# Design review: an antibody Fv against a Sphingomonadales ABM domain-containing protein

The starting design was an antibody Fv seated against helices and adjoining loops of an ABM domain-containing protein from Sphingomonadales.

Target: MIILAGHLKTAPELVEDLAATLRGLVEPTLKEDGCLNYHFAIYDPAAGTVLVFERWRDEAALATHLAQPAVTAVLGGWAERIDVSGVRKFDASNERGFMD

Starting design: VH: EVQLVQSGAEVKKPGASVKVSCKASGYDIAYRGTHWVRQAPGQGLEWIGGIFLAFGEIIYRRKFQGRVTMTADTSTSTVYMELSSLRSEDTAVYYCARSWFGSFAYWGQGTLVTVSS VL: DVQVTQSPSSLSASVGDRVTITCRSSQSVNPGKGKNSLSWYLHKPGKAPQLLIYEIAFRASGVPDRFSGSGSGTDFTLTISSLQPEDFATYYCMQMDGSKATFGQGTKVEIK

Here is the predicted structure of the unmutated complex.
Amino acid sequence: MIILAGHLKTAPELVEDLAATLRGLVEPTLKEDGCLNYHFAIYDPAAGTVLVFERWRDEAALATHLAQPAVTAVLGGWAERIDVSGVRKFDASNERGFMD
Amino acid sequence: EVQLVQSGAEVKKPGASVKVSCKASGYDIAYRGTHWVRQAPGQGLEWIGGIFLAFGEIIYRRKFQGRVTMTADTSTSTVYMELSSLRSEDTAVYYCARSWFGSFAYWGQGTLVTVSS
Amino acid sequence: DVQVTQSPSSLSASVGDRVTITCRSSQSVNPGKGKNSLSWYLHKPGKAPQLLIYEIAFRASGVPDRFSGSGSGTDFTLTISSLQPEDFATYYCMQMDGSKATFGQGTKVEIK
Repeated sequence: MIILAGHLKTAPELVEDLAATLRGLVEPTLKEDGCLNYHFAIYDPAAGTVLVFERWRDEAALATHLAQPAVTAVLGGWAERIDVSGVRKFDASNERGFMD
Repeated sequence: EVQLVQSGAEVKKPGASVKVSCKASGYDIAYRGTHWVRQAPGQGLEWIGGIFLAFGEIIYRRKFQGRVTMTADTSTSTVYMELSSLRSEDTAVYYCARSWFGSFAYWGQGTLVTVSS
Repeated sequence: DVQVTQSPSSLSASVGDRVTITCRSSQSVNPGKGKNSLSWYLHKPGKAPQLLIYEIAFRASGVPDRFSGSGSGTDFTLTISSLQPEDFATYYCMQMDGSKATFGQGTKVEIK
């Protein structure tokens, strides 16, 4: 299982537009084979940060998602205006309830 | 603090190549676009191209396609621009610049490249 | 390819004058809608260019408030409200479309 977690950063003046753009991807992405979670939320608008949380069955499912034309258009259009270094990718196993 | 430090001035003959380095500090060059801009004597600023490793993107202005190569070495935090088949009109000051919210807020000091016979 | 045209190509002015420089792009700039943006730079001989304005209207850090940017669509303006001795320079607008940058030809501001 693959987890993407962290934050995207943009100019504070652009954070609402970035979040709206990313939210437009949520409904179709949740229908993709191997998408388990796909969420974005404004975290600190003064710092220009948007939280990212995604879960994917495997690398292949994530790679197929990243190749979608709608996704490549969003990432290509925002590339020079976002800092993605705060989003990290993890291999994860042994999923259980946090109280287990 | 973000800093871009370029290699020193170069004198070249027509037909040669030049490779200019741009050493970055204060950030990870993989996660920001690095662009190259030049100014020939008496001319304006001219964009040459850019490299953005996190997106796997290398783009050259069409005028330079086939003569320019941009590379990066993340282990030394250095971006390179190589311009081949030099002509006298390639005499210019060459700048590297880091992208910042759709603009260039951070610039190297410039590298004079002189092409003369 | 995006084309960016500045007006005027040069101007003469005195300290204290209001200076206006215009920039026109062949492609509409819609920063909140997608992949392009517009910025303004100051350039003096022997120095690197300096960012003044990003995303049409926002002053970069350390830029005096006498500099302002405005505009929409294809037409943009840099205004210097009261010209200072250090402002005699060449000014450039630049449109970034995705990862492609296009500079205007420049506007030289000279002492009268």

All structures and binding changes here were computed, not measured. Numbering runs sequentially along each chain rather than following an antibody scheme, and residues without a chain label are the target's.

Target E80 was the hub, hydrogen-bonded by heavy-chain H35, S99 and G102 and by light-chain S99. Heavy-chain aromatics covered nearby residues, and heavy-chain R32 formed a salt bridge with D83. Each mutant was compared with its parent, the best design up to that point.

## 1. Light-chain F58L

Light-chain F58, in CDR-L2, rested against E13. Mutant: light-chain F58L; predicted classification: roughly affinity-neutral. Leucine kept the contact, suggesting that it needed no aromatic ring. The parent was retained.

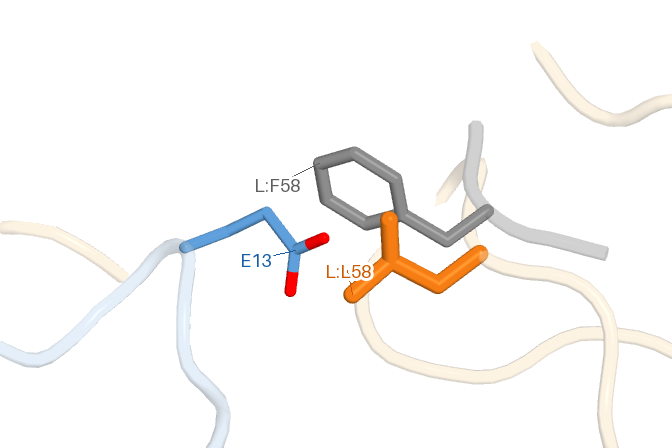
Light-chain F58L beside E13, with the old side chain gray, the new one orange and target residues blue. Only one of the repeated predictions is pictured each time, with dashes for its possible hydrogen bonds; the discussion ignores those that don't recur across predictions.

## 2. Heavy-chain W100Q/light-chain P31R

Heavy-chain W100 (CDR-H3) grazed E80, and the backbone of light-chain P31 (CDR-L1) hydrogen-bonded to R81. As I read the prediction, the pair was a gain for binding, and it became the parent.

Glutamine stayed peripheral, while arginine lay against L14 without the R81 bond. Its long aliphatic stem may have suited the leucine, but neither substitution was tested alone.

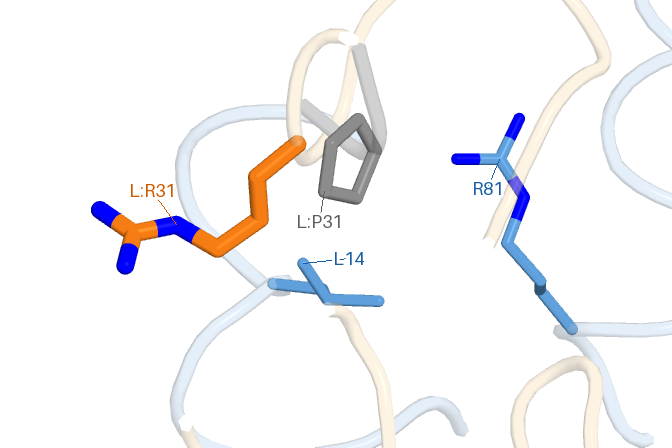
Light-chain P31R with target L14 and R81.

## 3. Heavy-chain E57R

Here heavy-chain E57R was examined, replacing a CDR-H2 carboxylate close to that of E80. Predicted binding was enhanced, and the substitution was carried forward.

Arginine leaned on helical G76 and hydrogen-bonded to its backbone. Both the new contact and relief of charge repulsion probably contributed.

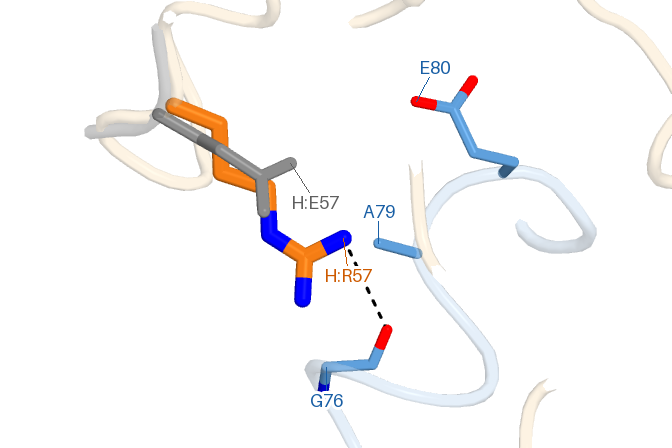
Heavy-chain E57R with target G76, A79 and E80.

## 4. Heavy-chain F52K/light-chain G98N

Heavy-chain F52 (CDR-H2) covered A79 and E80, while light-chain G98 (CDR-L3) skimmed G76 and E80. When both were substituted, predicted binding went down sharply.

Lysine hydrogen-bonded to the A79 and I82 backbones, asparagine brushed G76 and G77, and heavy-chain R57 left G76. The polar bonds apparently could not replace the lost packing.

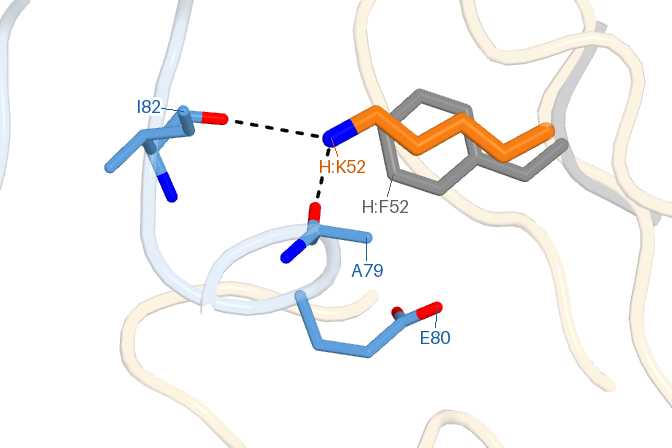
Heavy-chain F52K with target A79, E80 and I82.

## 5. Heavy-chain G33N/G102R

Heavy-chain G33 (CDR-H1) hardly reached E80, whereas heavy-chain G102 (CDR-H3) bonded to it backbone to backbone. In silico, this mutant's affinity declined steeply relative to the parent.

Asparagine added hydrogen bonds to A79 and E80. Arginine lost the backbone bond and pressed against E80 and R81, plausibly repelling the latter.

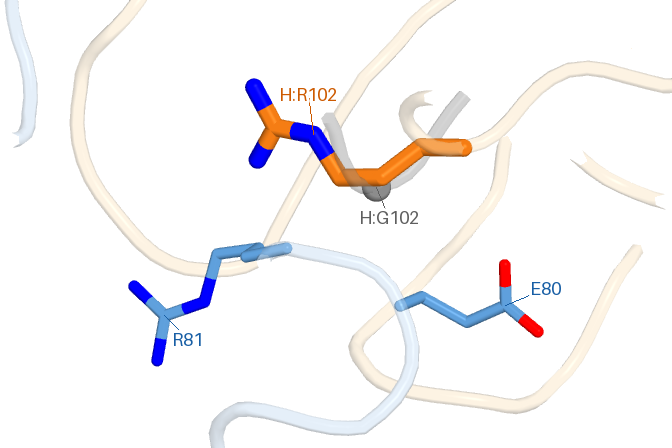
Heavy-chain G102R with target E80 and R81.

## 6. Heavy-chain F101W/light-chain Y54I

Heavy-chain F101 (CDR-H3) lay on T10 and A11 and shared a backbone hydrogen bond with E80. Light-chain Y54, in the framework, hydrogen-bonded to E13. The pair's predicted classification was affinity-enhancing, and it became the parent.

Tryptophan kept those phenylalanine contacts and also reached K9, R81, I82 and D83, spanning two target segments. Isoleucine merely grazed A11, and light-chain E55 lost a salt bridge to R81. The broader ring probably outweighed these losses, although its effect was not isolated.

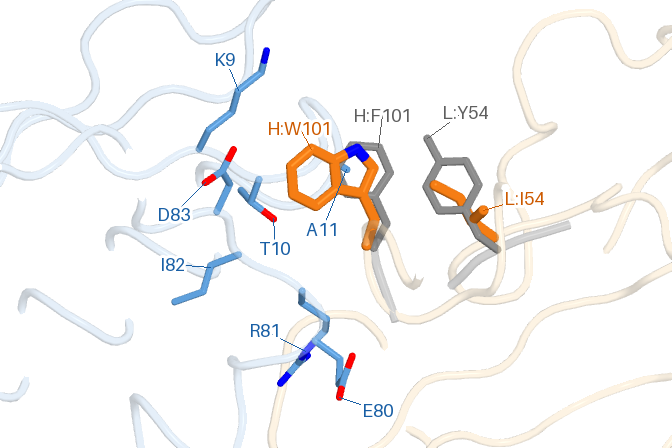
Heavy-chain F101W/light-chain Y54I with target K9–A11 and E80–D83.

## 7. Heavy-chain Y31E/W101K

Heavy-chain Y31 (CDR-H1) covered V84 and S85, and heavy-chain W101 spanned K9–A11 and R81–D83. To my eye, the computed result was a large loss for binding.

The mutant could not be placed reliably on the target, so no contacts were available to explain it. Trading two packing aromatics for charges was a plausible cause.

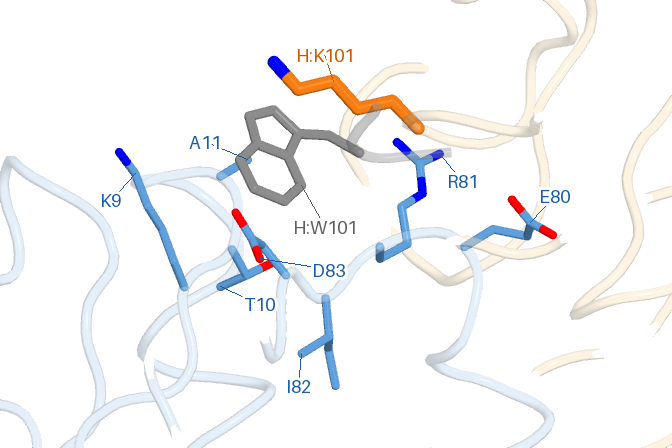
Heavy-chain W101K with target K9–A11 and E80–D83.

## 8. Heavy-chain S99R/light-chain M96Y

Here two neighbors of E80 were examined: heavy-chain S99 (CDR-H3) hydrogen-bonded to it, and light-chain M96 (CDR-L3) rested against it. Predicted binding was greatly diminished.

Both replacements touched E80, and arginine formed a salt bridge with it. However, heavy-chain W101 lost its backbone bond, and heavy-chain F55 and R57 lost packing. The extra bulk likely disturbed the fit despite the complementary charge.

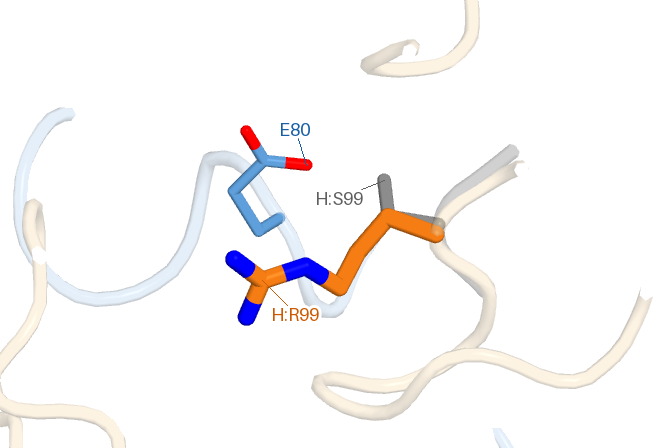
Heavy-chain S99R with target E80.

## 9. Heavy-chain F55L

Heavy-chain F55 (CDR-H2) sat on a hydrophobic patch of L75, A79, I82 and V84. With leucine there, predicted binding went down markedly.

Leucine reached only A79, and heavy-chain R57 came away from G76. This single substitution suggested that the patch needed a ring's reach as well as hydrophobicity.

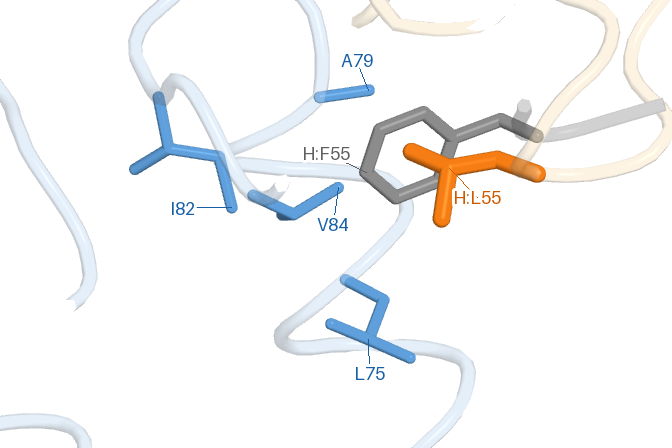
Heavy-chain F55L with target L75, A79, I82 and V84.

## 10. Heavy-chain W101D/light-chain F58T

Heavy-chain W101 bridged two target segments, and light-chain F58 contacted E13. In silico, the mutant's affinity fell far below the parent's.

Aspartate kept only the E80 backbone bond, and threonine made no lasting contact. CDR-L1 found new contacts with D17, W78 and R81, which apparently did not compensate for the missing packing.

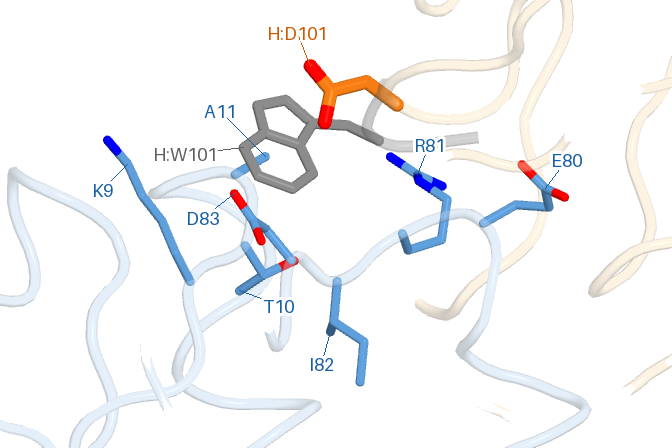
Heavy-chain W101D with target K9–A11 and E80–D83.

## 11. Heavy-chain F52N/W101F

Heavy-chain F52 lay over A79 and E80, and heavy-chain W101 over K9–A11 and R81–D83. Mutant: heavy-chain F52N/W101F; predicted classification: affinity-reducing.

Asparagine hydrogen-bonded to A79 and E80, phenylalanine covered only T10 and A11, and heavy-chain R57 lost G76. Reduced packing at either substituted position could have been responsible.

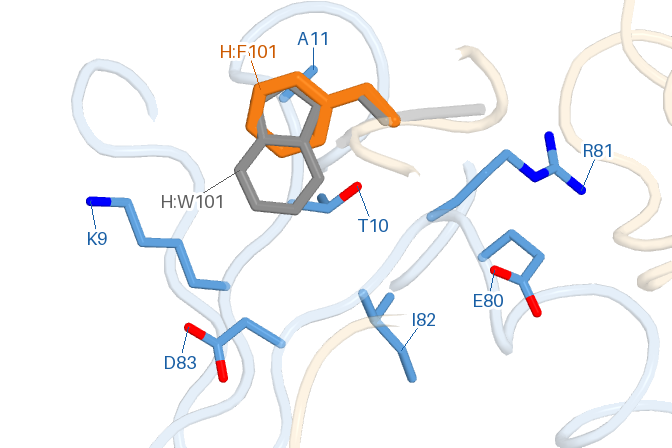
Heavy-chain W101F with target K9–A11 and E80–D83.

## 12. Heavy-chain G33A/W101F

Heavy-chain G33 just brushed E80, while heavy-chain W101 covered both target segments. As I saw it, the pair was a predicted loss for binding.

Alanine added no contact, phenylalanine's packing again shrank to T10 and A11, and heavy-chain F55 lost I82. This pointed toward the smaller ring, without excluding a cost from alanine.

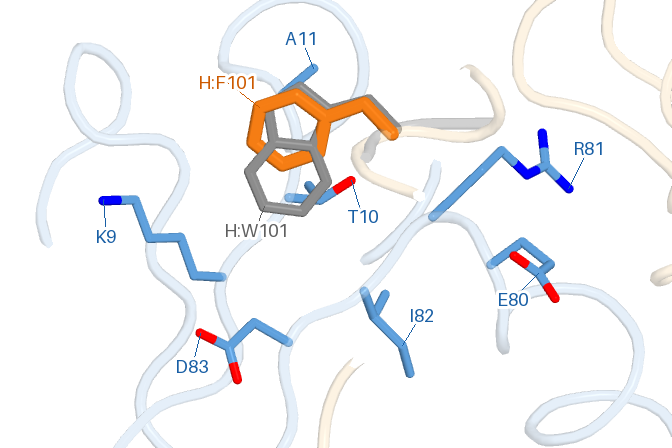
Heavy-chain W101F with target K9–A11 and E80–D83.

## 13. Heavy-chain Y31V/light-chain S99T

This mutant altered heavy-chain Y31, which covered V84 and S85, and light-chain S99 (CDR-L3), which hydrogen-bonded to E80. Modelled binding was strongly diminished.

Threonine preserved serine's contacts, whereas valine held only S85. Uncovering V84 seemed the likelier cause, though threonine's extra methyl group may also have mattered.

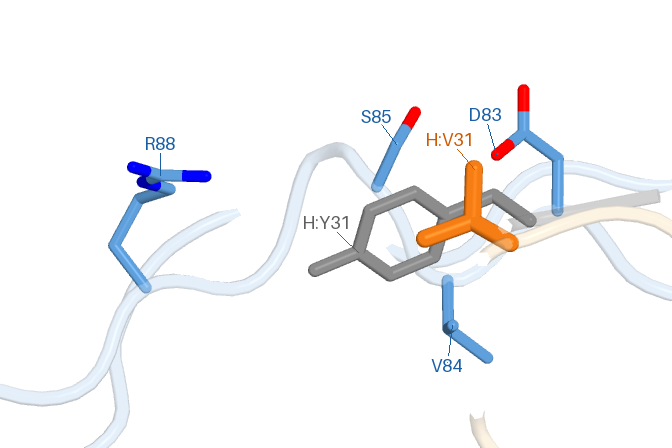
Heavy-chain Y31V with target D83, V84, S85 and R88.

## 14. Heavy-chain W101K/light-chain G34H

Heavy-chain W101 packed across K9–A11 and R81–D83, and the backbone of light-chain G34 (CDR-L1) hydrogen-bonded to R81. With both replaced, computed binding dropped steeply.

Lysine retained just the E80 backbone bond, and histidine found no stable partner. Light-chain E55 also came near the like-charged E13. A flexible cation was probably a poor substitute for the flat indole.

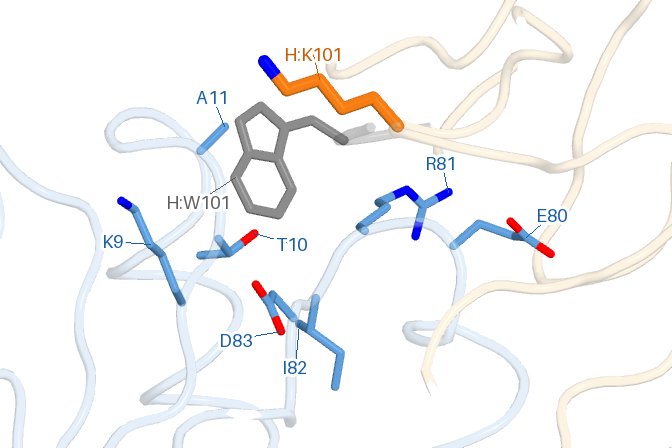
Heavy-chain W101K with target K9–A11 and E80–D83.

## 15. Heavy-chain G102H/light-chain N36W

Heavy-chain G102 bonded to the E80 backbone, and light-chain N36 (CDR-L1) scarcely met R81. In silico, affinity declined greatly relative to the parent.

Histidine kept the backbone bond and added packing, and both replacements hydrogen-bonded to R81. Light-chain K35 lost its contact with G77, but the contacts did not explain so large a decline.

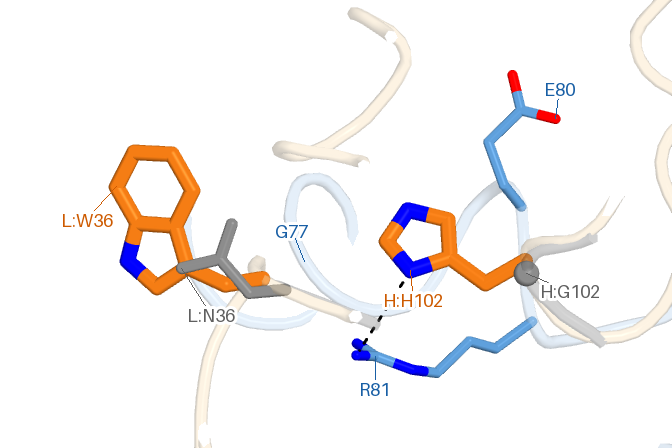
Heavy-chain G102H/light-chain N36W with target G77, E80 and R81.

## 16. Heavy-chain Y31T/light-chain G34W

Heavy-chain Y31 rested on V84 and S85, and light-chain G34 bonded to R81. The pair's predicted classification was strongly affinity-reducing.

Threonine lost V84, as valine had. Tryptophan settled on A73, G77 and W78, while light-chain K35 left G77. Lost tyrosine packing, strain from replacing a loop glycine, or both may have outweighed the added surface.

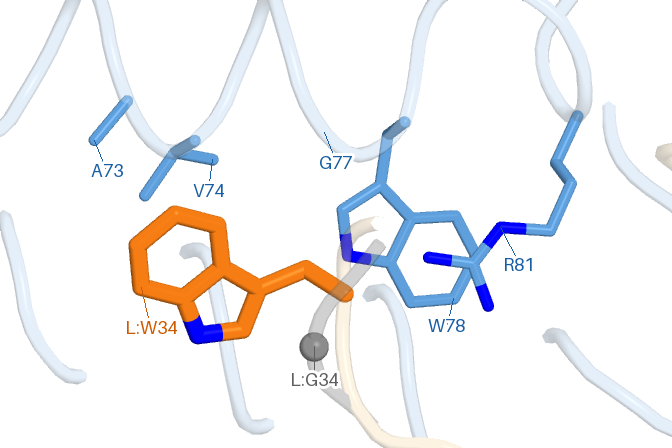
Light-chain G34W with target A73, V74, G77, W78 and R81.

## 17. Heavy-chain F52I/F55W

Heavy-chain F52 covered A79 and E80, beside heavy-chain F55 on the hydrophobic patch. On my reading, the prediction was a loss for binding.

Tryptophan covered the same patch and hydrogen-bonded to the A79 backbone, and light-chain R31 gained a salt bridge with D17. Isoleucine made only glancing contact, which marked it as the likelier liability.

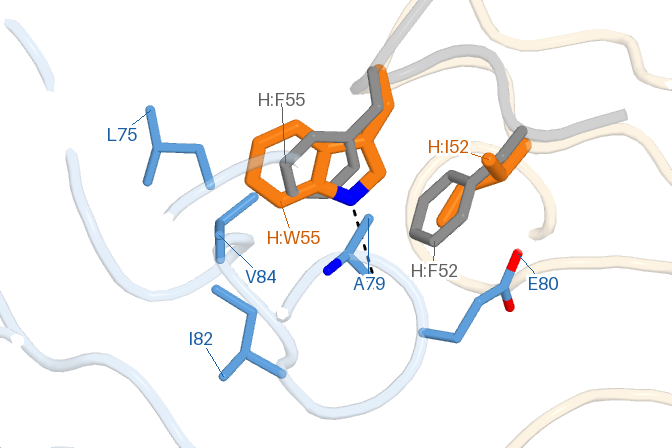
Heavy-chain F52I/F55W with target L75, A79, E80, I82 and V84.

## The final design and what the target wants

Mutant 6 was the overall best, carrying heavy-chain E57R/W100Q/F101W and light-chain P31R/Y54I. Its predicted binding was far better than the starting design's, and its interface was modelled with confidence.

Final design: VH: EVQLVQSGAEVKKPGASVKVSCKASGYDIAYRGTHWVRQAPGQGLEWIGGIFLAFGRIIYRRKFQGRVTMTADTSTSTVYMELSSLRSEDTAVYYCARSQWGSFAYWGQGTLVTVSS VL: DVQVTQSPSSLSASVGDRVTITCRSSQSVNRGKGKNSLSWYLHKPGKAPQLLIIEIAFRASGVPDRFSGSGSGTDFTLTISSLQPEDFATYYCMQMDGSKATFGQGTKVEIK

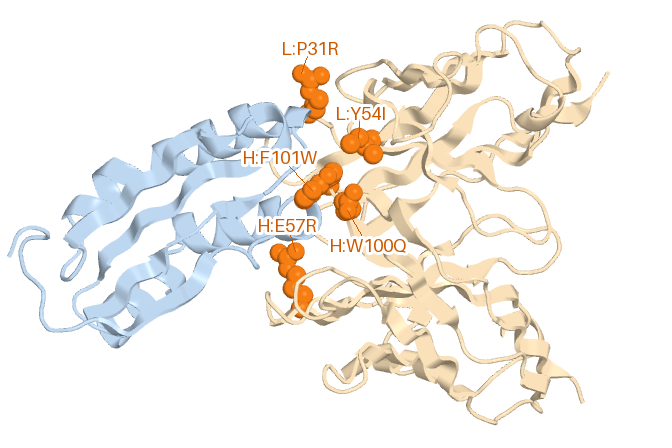
The final complex, with the target pale blue, the binder pale orange and side chains that differ from the start as orange spheres.

The predictions favored an interface carried by heavy-chain aromatics: tyrosine at 31 over V84 and S85, phenylalanine at 52 over A79 and E80, phenylalanine at 55 on the hydrophobic patch, and tryptophan at 101 spanning two target segments. Of these, only position 55 was tested alone. They also favored arginine over glutamate at heavy-chain 57, whereas light-chain 58 accepted either phenylalanine or leucine.

Around E80 and R81, they favored keeping small residues: serine at position 99 of both chains, and glycine at heavy-chain 102 and light-chain 34, though this evidence came from paired substitutions. They argued against crowding that region, placing an acid near E80, or trading heavy-chain aromatic packing for polar bonds, even when the new side chain added contacts.